Our target is a hemerythrin domain-containing protein from Legionella, or possibly one domain of it. The site is mostly helical, with charged side chains around a few hydrophobic ones.

Here is the target sequence: MDIYDYLKKDHRKVSDLFKQFADAKTHERKKEIIDFLAQELLVHARSEQDTFYKLLESFNESKEEVLHGRKEHQDIEKQLKEVMNSMDSMADLEKKVQKLKEIVEHHVDEEESEIFDQAKDVLSEEDAYMIKEQMHDRKVQYYQNINI

And here is the starting design, an 88-residue minibinder: DSEYIARRLFLYELYDLVFDYKDEVLEAAKEAGDEEKAAEAKAFGAFLTDQIFDAFRKLKERYQARGGDDDEFDDFIISFFDFLENNQ

The predicted pose of the binder on its target:
Amino acid sequence: MDIYDYLKKDHRKVSDLFKQFADAKTHERKKEIIDFLAQELLVHARSEQDTFYKLLESFNESKEEVLHGRKEHQDIEKQLKEVMNSMDSMADLEKKVQKLKEIVEHHVDEEESEIFDQAKDVLSEEDAYMIKEQMHDRKVQYYQNINI
Amino acid sequence: DSEYIARRLFLYELYDLVFDYKDEVLEAAKEAGDEEKAAEAKAFGAFLTDQIFDAFRKLKERYQARGGDDDEFDDFIISFFDFLENNQ
């Protein structure tokens, strides 16, 4: 599995968790799902920034799109804080999660089109396998230490 | 806080197994154009994920019903997954 398939799989996990949040029938279950989703999003974003984005920043061709992607990661983290501050109201939680979903989906769409296209222009297939392994290792480290 | 970490570790390990199975079946069904099998995979994945969330809560409730301490249970879950990670 290369970095592109790895990232797409992560994005499908996030999409699955948003759907499970929407389908959950109780406030308690919605809170359980969003706690898990928040950790998945933070670990994904930070491990990606430390590895895939850091590598792409070294190329003039991809540097500006990666900076945009980093800004979108900041917007995601900011909205996650809004979500975590709204856990006691089901209506507020649902509203904040819907906004989070929109921000995440916009980011995913841009990453899987623009960033991937630019990455494929500057990275070899060997690079794509190597950077996936680095990102996976960083994710493992973050799962042990990340706090929201 | 220890309950949050214990719940996350439990969910992370089991959710990934269920998601990987469901995602593989779902992607194969989409390639074959089999909409019924795709819907079944989504529904079964959602059912199993819901059971995983319930399992952690029910295990803690059963431990408490036997006189167990909440903090001891959470520490046990954390220690168990640390053991699994270090003994792979």
């Amino acid at each position: 599995m290369d970095i592109y398939d790895y990232l797409k799989k992560d994005h499908r996990k996030v999409s699955d968790l948003f759907k499970q949040f929407a389908d959950a029938k109780t406030h308690e279950r919605k809170k359980e799902i969003i706690d898990f989703l928040a950790q998945e999003l933070l670990v994904h974003a930070r491990s990606e920034q430390d590895t895939f984005y850091k590598l792409l920043e070294s190329f003039n061709e991809s540097k500006e799109e990666v900076l945009h992607g980093r800004k979108e990661h900041q917007d995601i983290e900011k909205q996650l804080k809004e979500v975590m501050n709204s856990m006691d109201s089901m209506a507020d939680l649902e509203k904040k999660v819907q906004k989070l979903k929109e921000i995440v989906e916009h980011h995913v769409d841009e990453e899987e089109s623009e960033i991937f296209d630019q990455a494929k222009d500057v990275l070899s297939e060997e690079d794509a396998y190597m950077i996936k392994e680095q990102m996976h290792d960083r994710k493992v480290q973050y799962y042990q230490n990340i706090n929201i | 806080d220890s309950e949050y970490i214990a719940r996350r570790l439990f969910l992370y390990e089991l959710y990934d197994l269920v998601f990987d199975y469901k995602d593989e079946v779902l992607e194969a069904a989409k390639e074959a154009g089999d909409e019924e099998k795709a819907a079944e995979a989504k529904a079964f994945g959602a059912f199993l994920t819901d059971q995983i969330f319930d399992a952690f809560r029910k295990l803690k409730e059963r431990y408490q019903a036997r006189g167990g301490d909440d903090d001891e249970f959470d520490d046990f879950i954390i220690s168990f997954f640390d053991f699994l990670e270090n003994n792979q």

Nobody has measured binding here; every structure and outcome is a computed prediction. We compare each mutant with the parent sequence, meaning the best design so far. Substitutions are always in the binder.

We begin with arginine 57 to methionine, plus glutamate 85 to aspartate. Arg57 forms a salt bridge with the target's Glu32, close to the like charge of its Arg29, while Glu85 grazes target Gln144. Predicted affinity is far lower, and no reliable pose emerges. The lost positive charge may matter, but two changes confound the reading.

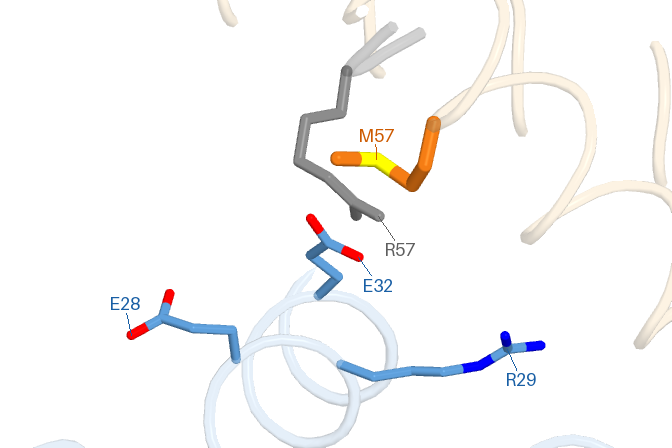
Arginine 57 to methionine beside Glu28, Arg29 and Glu32, with the old side chain gray, the new one orange and the target blue. Only one of the repeated predictions is pictured each time, with dashes for its possible hydrogen bonds; only those that persist from model to model count as bonds in the text.

Now take arginine 57 to glutamine alone, at the same bridge to Glu32. The modelled interface deteriorates sharply, again without a dependable pose. Both replacements are neutral, which suggests that this acidic spot needs a positive partner.

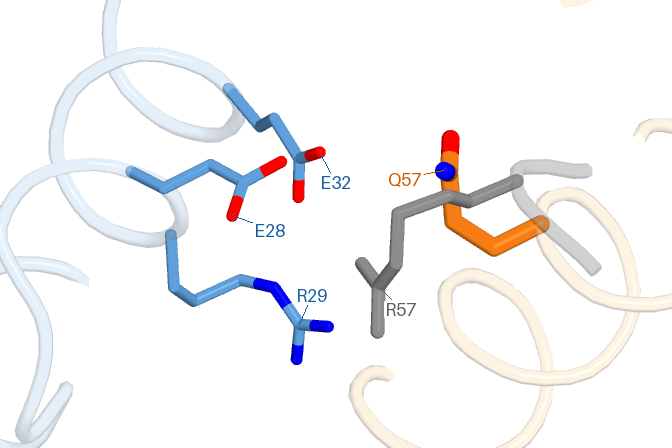
Arginine 57 to glutamine, laid onto the parent's pose, near target Glu28, Arg29 and Glu32.

Next come tyrosine 12 to alanine and phenylalanine 53 to tyrosine. Tyr12 rests against target Tyr143, and Phe53 against target Arg29, Glu32 and Ile33. The pair is predicted to weaken binding, and the pose becomes uncertain. Removing one ring or adding a hydroxyl to the other could be responsible.

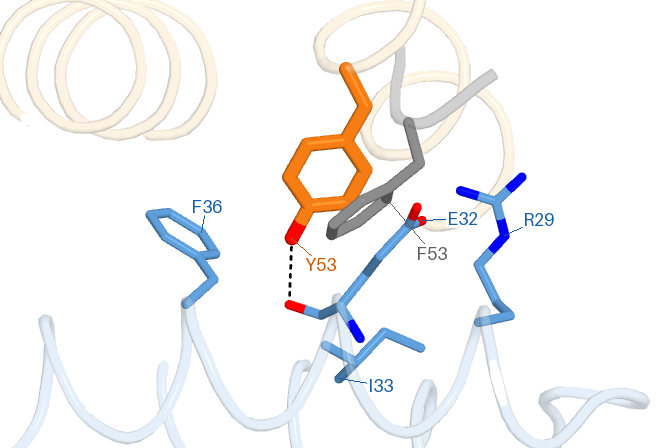
Phenylalanine 53 to tyrosine, with target Arg29, Glu32, Ile33 and Phe36.

What about isoleucine 5 to lysine, where the isoleucine has no consistent contact? This is a predicted gain, and the mutant becomes the parent sequence. Lys5 only brushes target Gln144, but the binder's Leu9 now meets Tyr143 and Gln144, and its Tyr15 hydrogen-bonds to Gln20. Some contacts with target Gln39 and Phe36 disappear. The benefit may come from this resettling of the first helix.

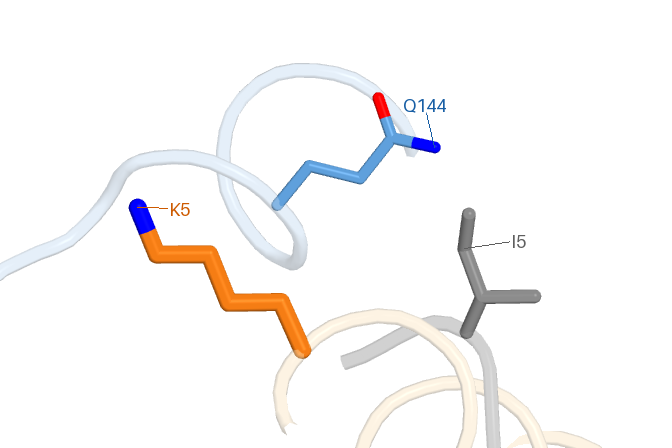
Isoleucine 5 to lysine near target Gln144, with the old binder laid onto the new pose.

Consider tyrosine 15 to proline. The tyrosine lies against the target's Lys13, Leu17 and Phe36 and hydrogen-bonds to its Asp16 and Gln20. Predicted affinity is much lower, with no trustworthy pose. Proline removes a well-connected ring and probably distorts the helix too.

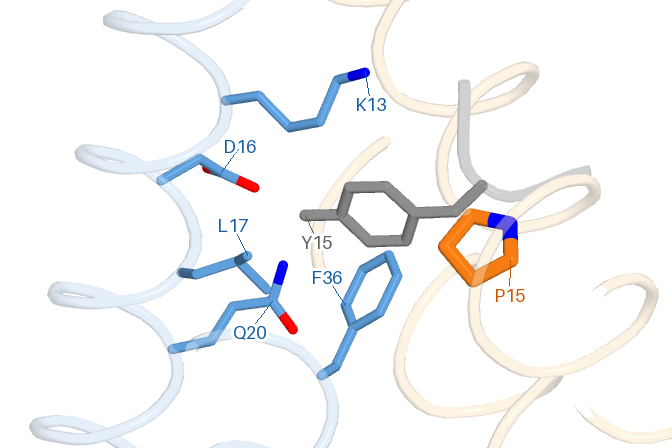
Tyrosine 15 to proline, with target Lys13, Asp16, Leu17, Gln20 and Phe36.

At that same well-connected position we try tyrosine 15 to histidine, along with phenylalanine 10 to threonine, where there is no regular target contact. The predicted loss is large, and the pose is unresolved. Histidine may be too small and polar to stand in for tyrosine, though Thr10 could also unsettle the fold.

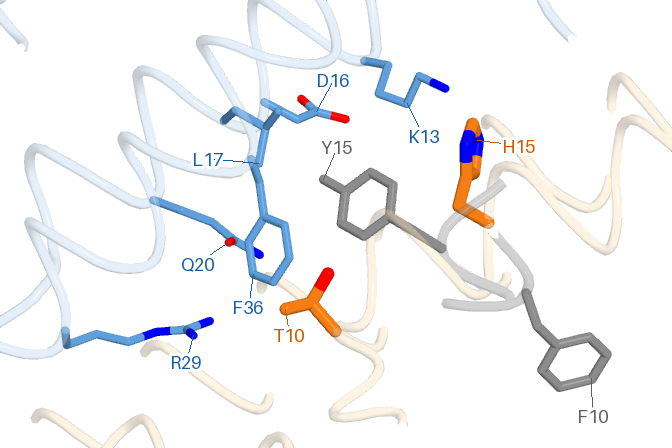
Tyrosine 15 to histidine and phenylalanine 10 to threonine, with target residues including Lys13, Leu17 and Phe36.

Now we combine aspartate 23 to methionine with isoleucine 52 to glutamine. Asp23 pairs with target Arg12, and Ile52 lightly touches target Phe36. The modelled interface deteriorates. Neither new residue holds a contact, and the pose shifts, with the binder's Tyr12 leaving Phe36, Gln39 and Glu40 for His136. The missing salt bridge is one plausible cause.

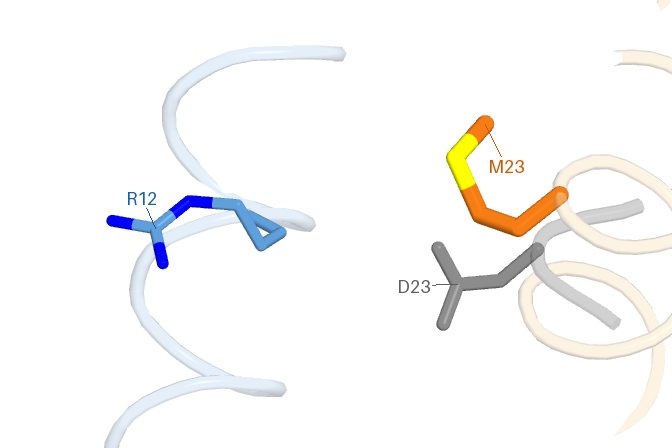
Aspartate 23 to methionine, with target Arg12.

Lysine 22 to proline changes the residue that bridges to the target's Asp16. It is predicted to impair binding severely, and no convincing pose remains. Proline has no charge to offer and likely disrupts the first helix.

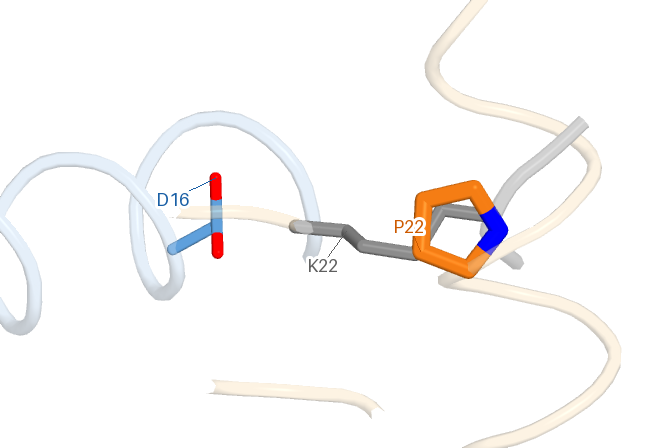
Lysine 22 to proline, with target Asp16.

Then we have leucine 9 to lysine with aspartate 54 to alanine. Leu9 sits on target Tyr143 and Gln144, while Asp54 just reaches target Arg29. Predicted affinity is lower. Lys9 lies against Val140 and Tyr143, Ala54 skims Arg29 and Glu32, and the binder's Tyr15 loses its hydrogen bond to Gln20. A charge may suit that hydrophobic patch poorly, although neither substitution is isolated.

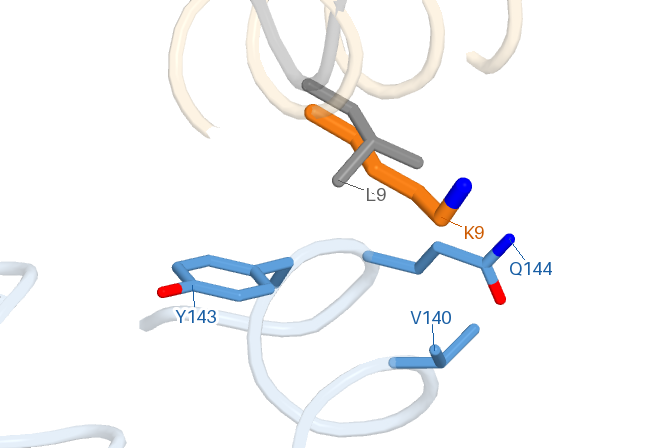
Leucine 9 to lysine, with target Val140, Tyr143 and Gln144.

Phenylalanine 56 to tyrosine adds a hydroxyl to a ring that leans on target Phe36. The modelled interface improves, so this becomes the parent sequence. Curiously, Tyr56 makes no stable contact. The binder's Arg8 gains packing on Gln39 and Tyr143, and its Leu11 on Phe36, while its Tyr12 lets go of Phe36, Gln39 and Glu40. These exchanges do not clearly explain the result.

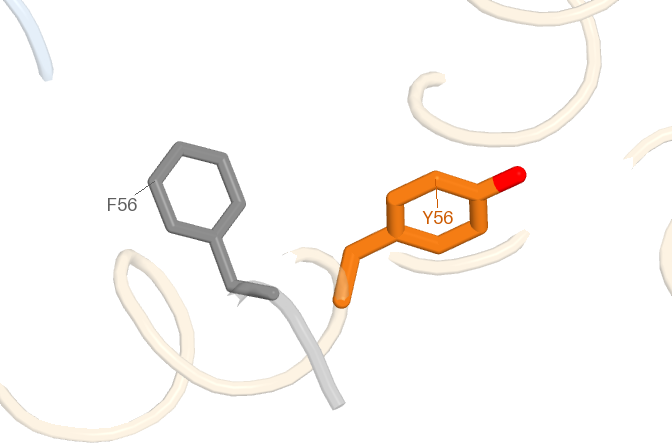
Phenylalanine 56 to tyrosine, with the old binder laid onto the new pose and no target residue near enough to draw.

Our next mutant carries phenylalanine 19 to tyrosine and lysine 22 to phenylalanine. Phe19 nestles among the target's Lys9, Arg12, Lys13 and Asp16, and Lys22 pairs with that aspartate. We see a large predicted loss. Tyr19 hydrogen-bonds to Asp16 and the backbone of Arg12 and Lys13, but Phe22 finds no lasting partner, and the binder's Asp16 comes near the like-charged target Glu40. The new hydrogen bonds apparently cannot offset the lost bridge and altered packing.

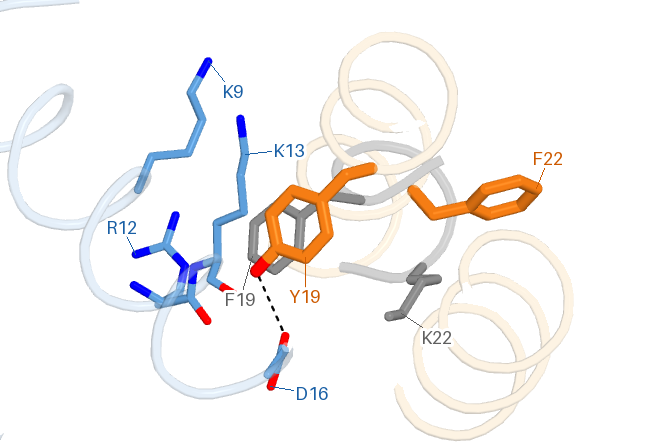
Phenylalanine 19 to tyrosine and lysine 22 to phenylalanine, with target Lys9, Arg12, Lys13 and Asp16.

Now look at tyrosine 12 to phenylalanine with aspartate 23 to glutamate. Tyr12 currently contacts target Lys139 and Tyr143, and Asp23 bridges to target Arg12. Together they are predicted to strengthen binding, and both enter the parent sequence. Phe12 lies against Phe36, Gln39, Glu40 and Tyr143, while Glu23 keeps the bridge. The binder's Arg8 trades packing for a hydrogen bond to Asn147. Dropping the hydroxyl may seat the ring better, but the longer acid could contribute too.

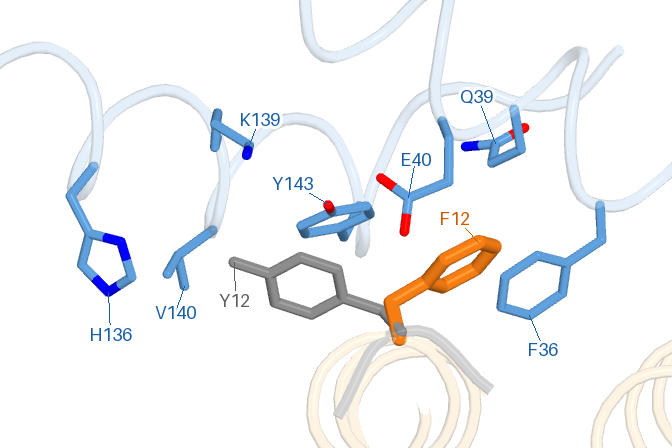
Tyrosine 12 to phenylalanine, with target residues including Phe36, Gln39, Glu40 and Tyr143.

Lysine 22 to arginine returns us to the bridge with target Asp16. Predicted affinity is lower. The bridge survives, so the contacts leave this unexplained; perhaps arginine's broader head fits less well.

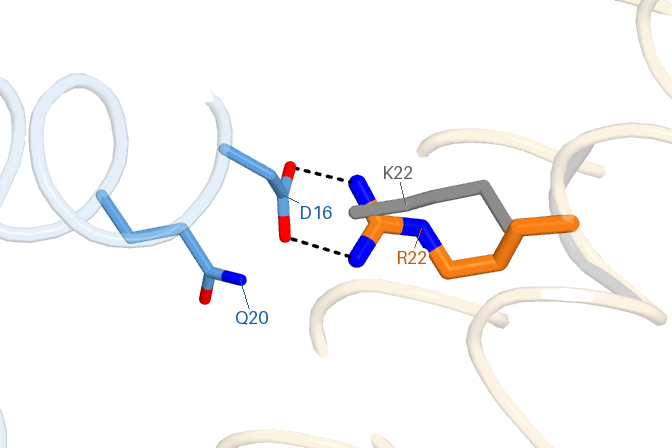
Lysine 22 to arginine, with target Asp16 and Gln20.

Next are phenylalanine 44 to valine and aspartate 50 to asparagine. Phe44 has no persistent target contact, whereas Asp50 both packs and pairs with target Arg29. Predicted affinity is essentially unchanged, and we keep the parent sequence. Val44 also makes no steady contact, and Asn50 stays against Arg29 with a backbone hydrogen bond, which may compensate for the bridge.

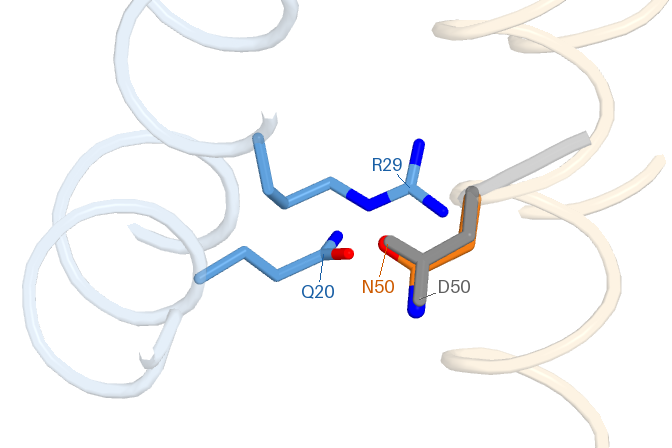
Aspartate 50 to asparagine, with target Gln20 and Arg29.

With aspartate 54 to serine, we change an acid lying near the like charge of target Glu32. The modelled interface is about as good as before, so the parent sequence stays. Ser54 only grazes Glu32, suggesting that any repulsion was minor.

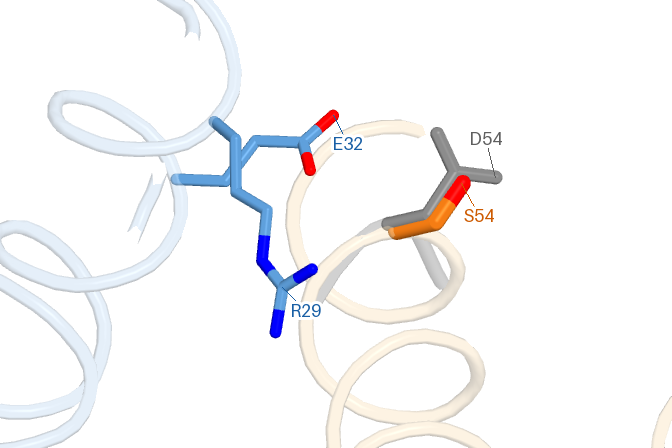
Aspartate 54 to serine, with target Arg29 and Glu32.

We also try aspartate 50 to asparagine by itself, at its salt bridge with target Arg29. There is no clear predicted gain or loss, and it is not adopted. The packing and backbone hydrogen bond recur, so the charge seems dispensable.

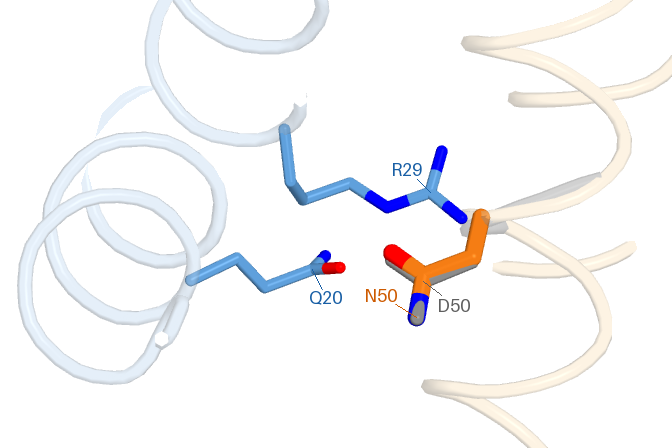
Aspartate 50 to asparagine as a single substitution, with target Gln20 and Arg29.

The best design therefore carries isoleucine 5 to lysine, tyrosine 12 to phenylalanine, aspartate 23 to glutamate and phenylalanine 56 to tyrosine. Its predicted affinity is far higher than at the start, and its interface is confidently modelled.

Here is its sequence: DSEYKARRLFLFELYDLVFDYKEEVLEAAKEAGDEEKAAEAKAFGAFLTDQIFDAYRKLKERYQARGGDDDEFDDFIISFFDFLENNQ

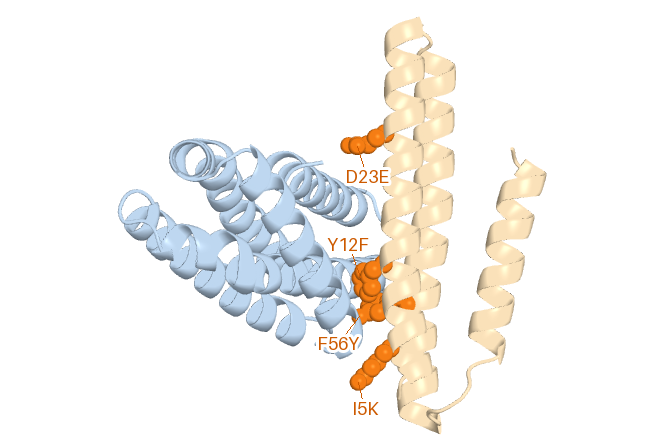
The whole complex, with the target pale blue, the binder pale orange and the substituted side chains as orange spheres.

So what does this target want? The predictions favor a hydrophobic center, with the binder's Phe12, Tyr15, Phe53 and Tyr56 gathered around target Phe36, and its Leu9 against Val140 and Tyr143. The binder's Phe19 adds a ring against the long side chains of target Lys9, Arg12 and Lys13.

Around that center, they favor matched charges: arginine at binder position 57 for the target's Glu28 and Glu32, lysine at 22 for its Asp16, and an acid at 23 for its Arg12. Lysine at 5 suits the edge near target Gln144 and Asn145, while positions 50 and 54 tolerate the neutral polar replacements asparagine and serine. The predictions argue against prolines in the first helix, shrinking the rings at 12 and 15, neutralizing 57, and assuming that arginine can replace lysine at 22.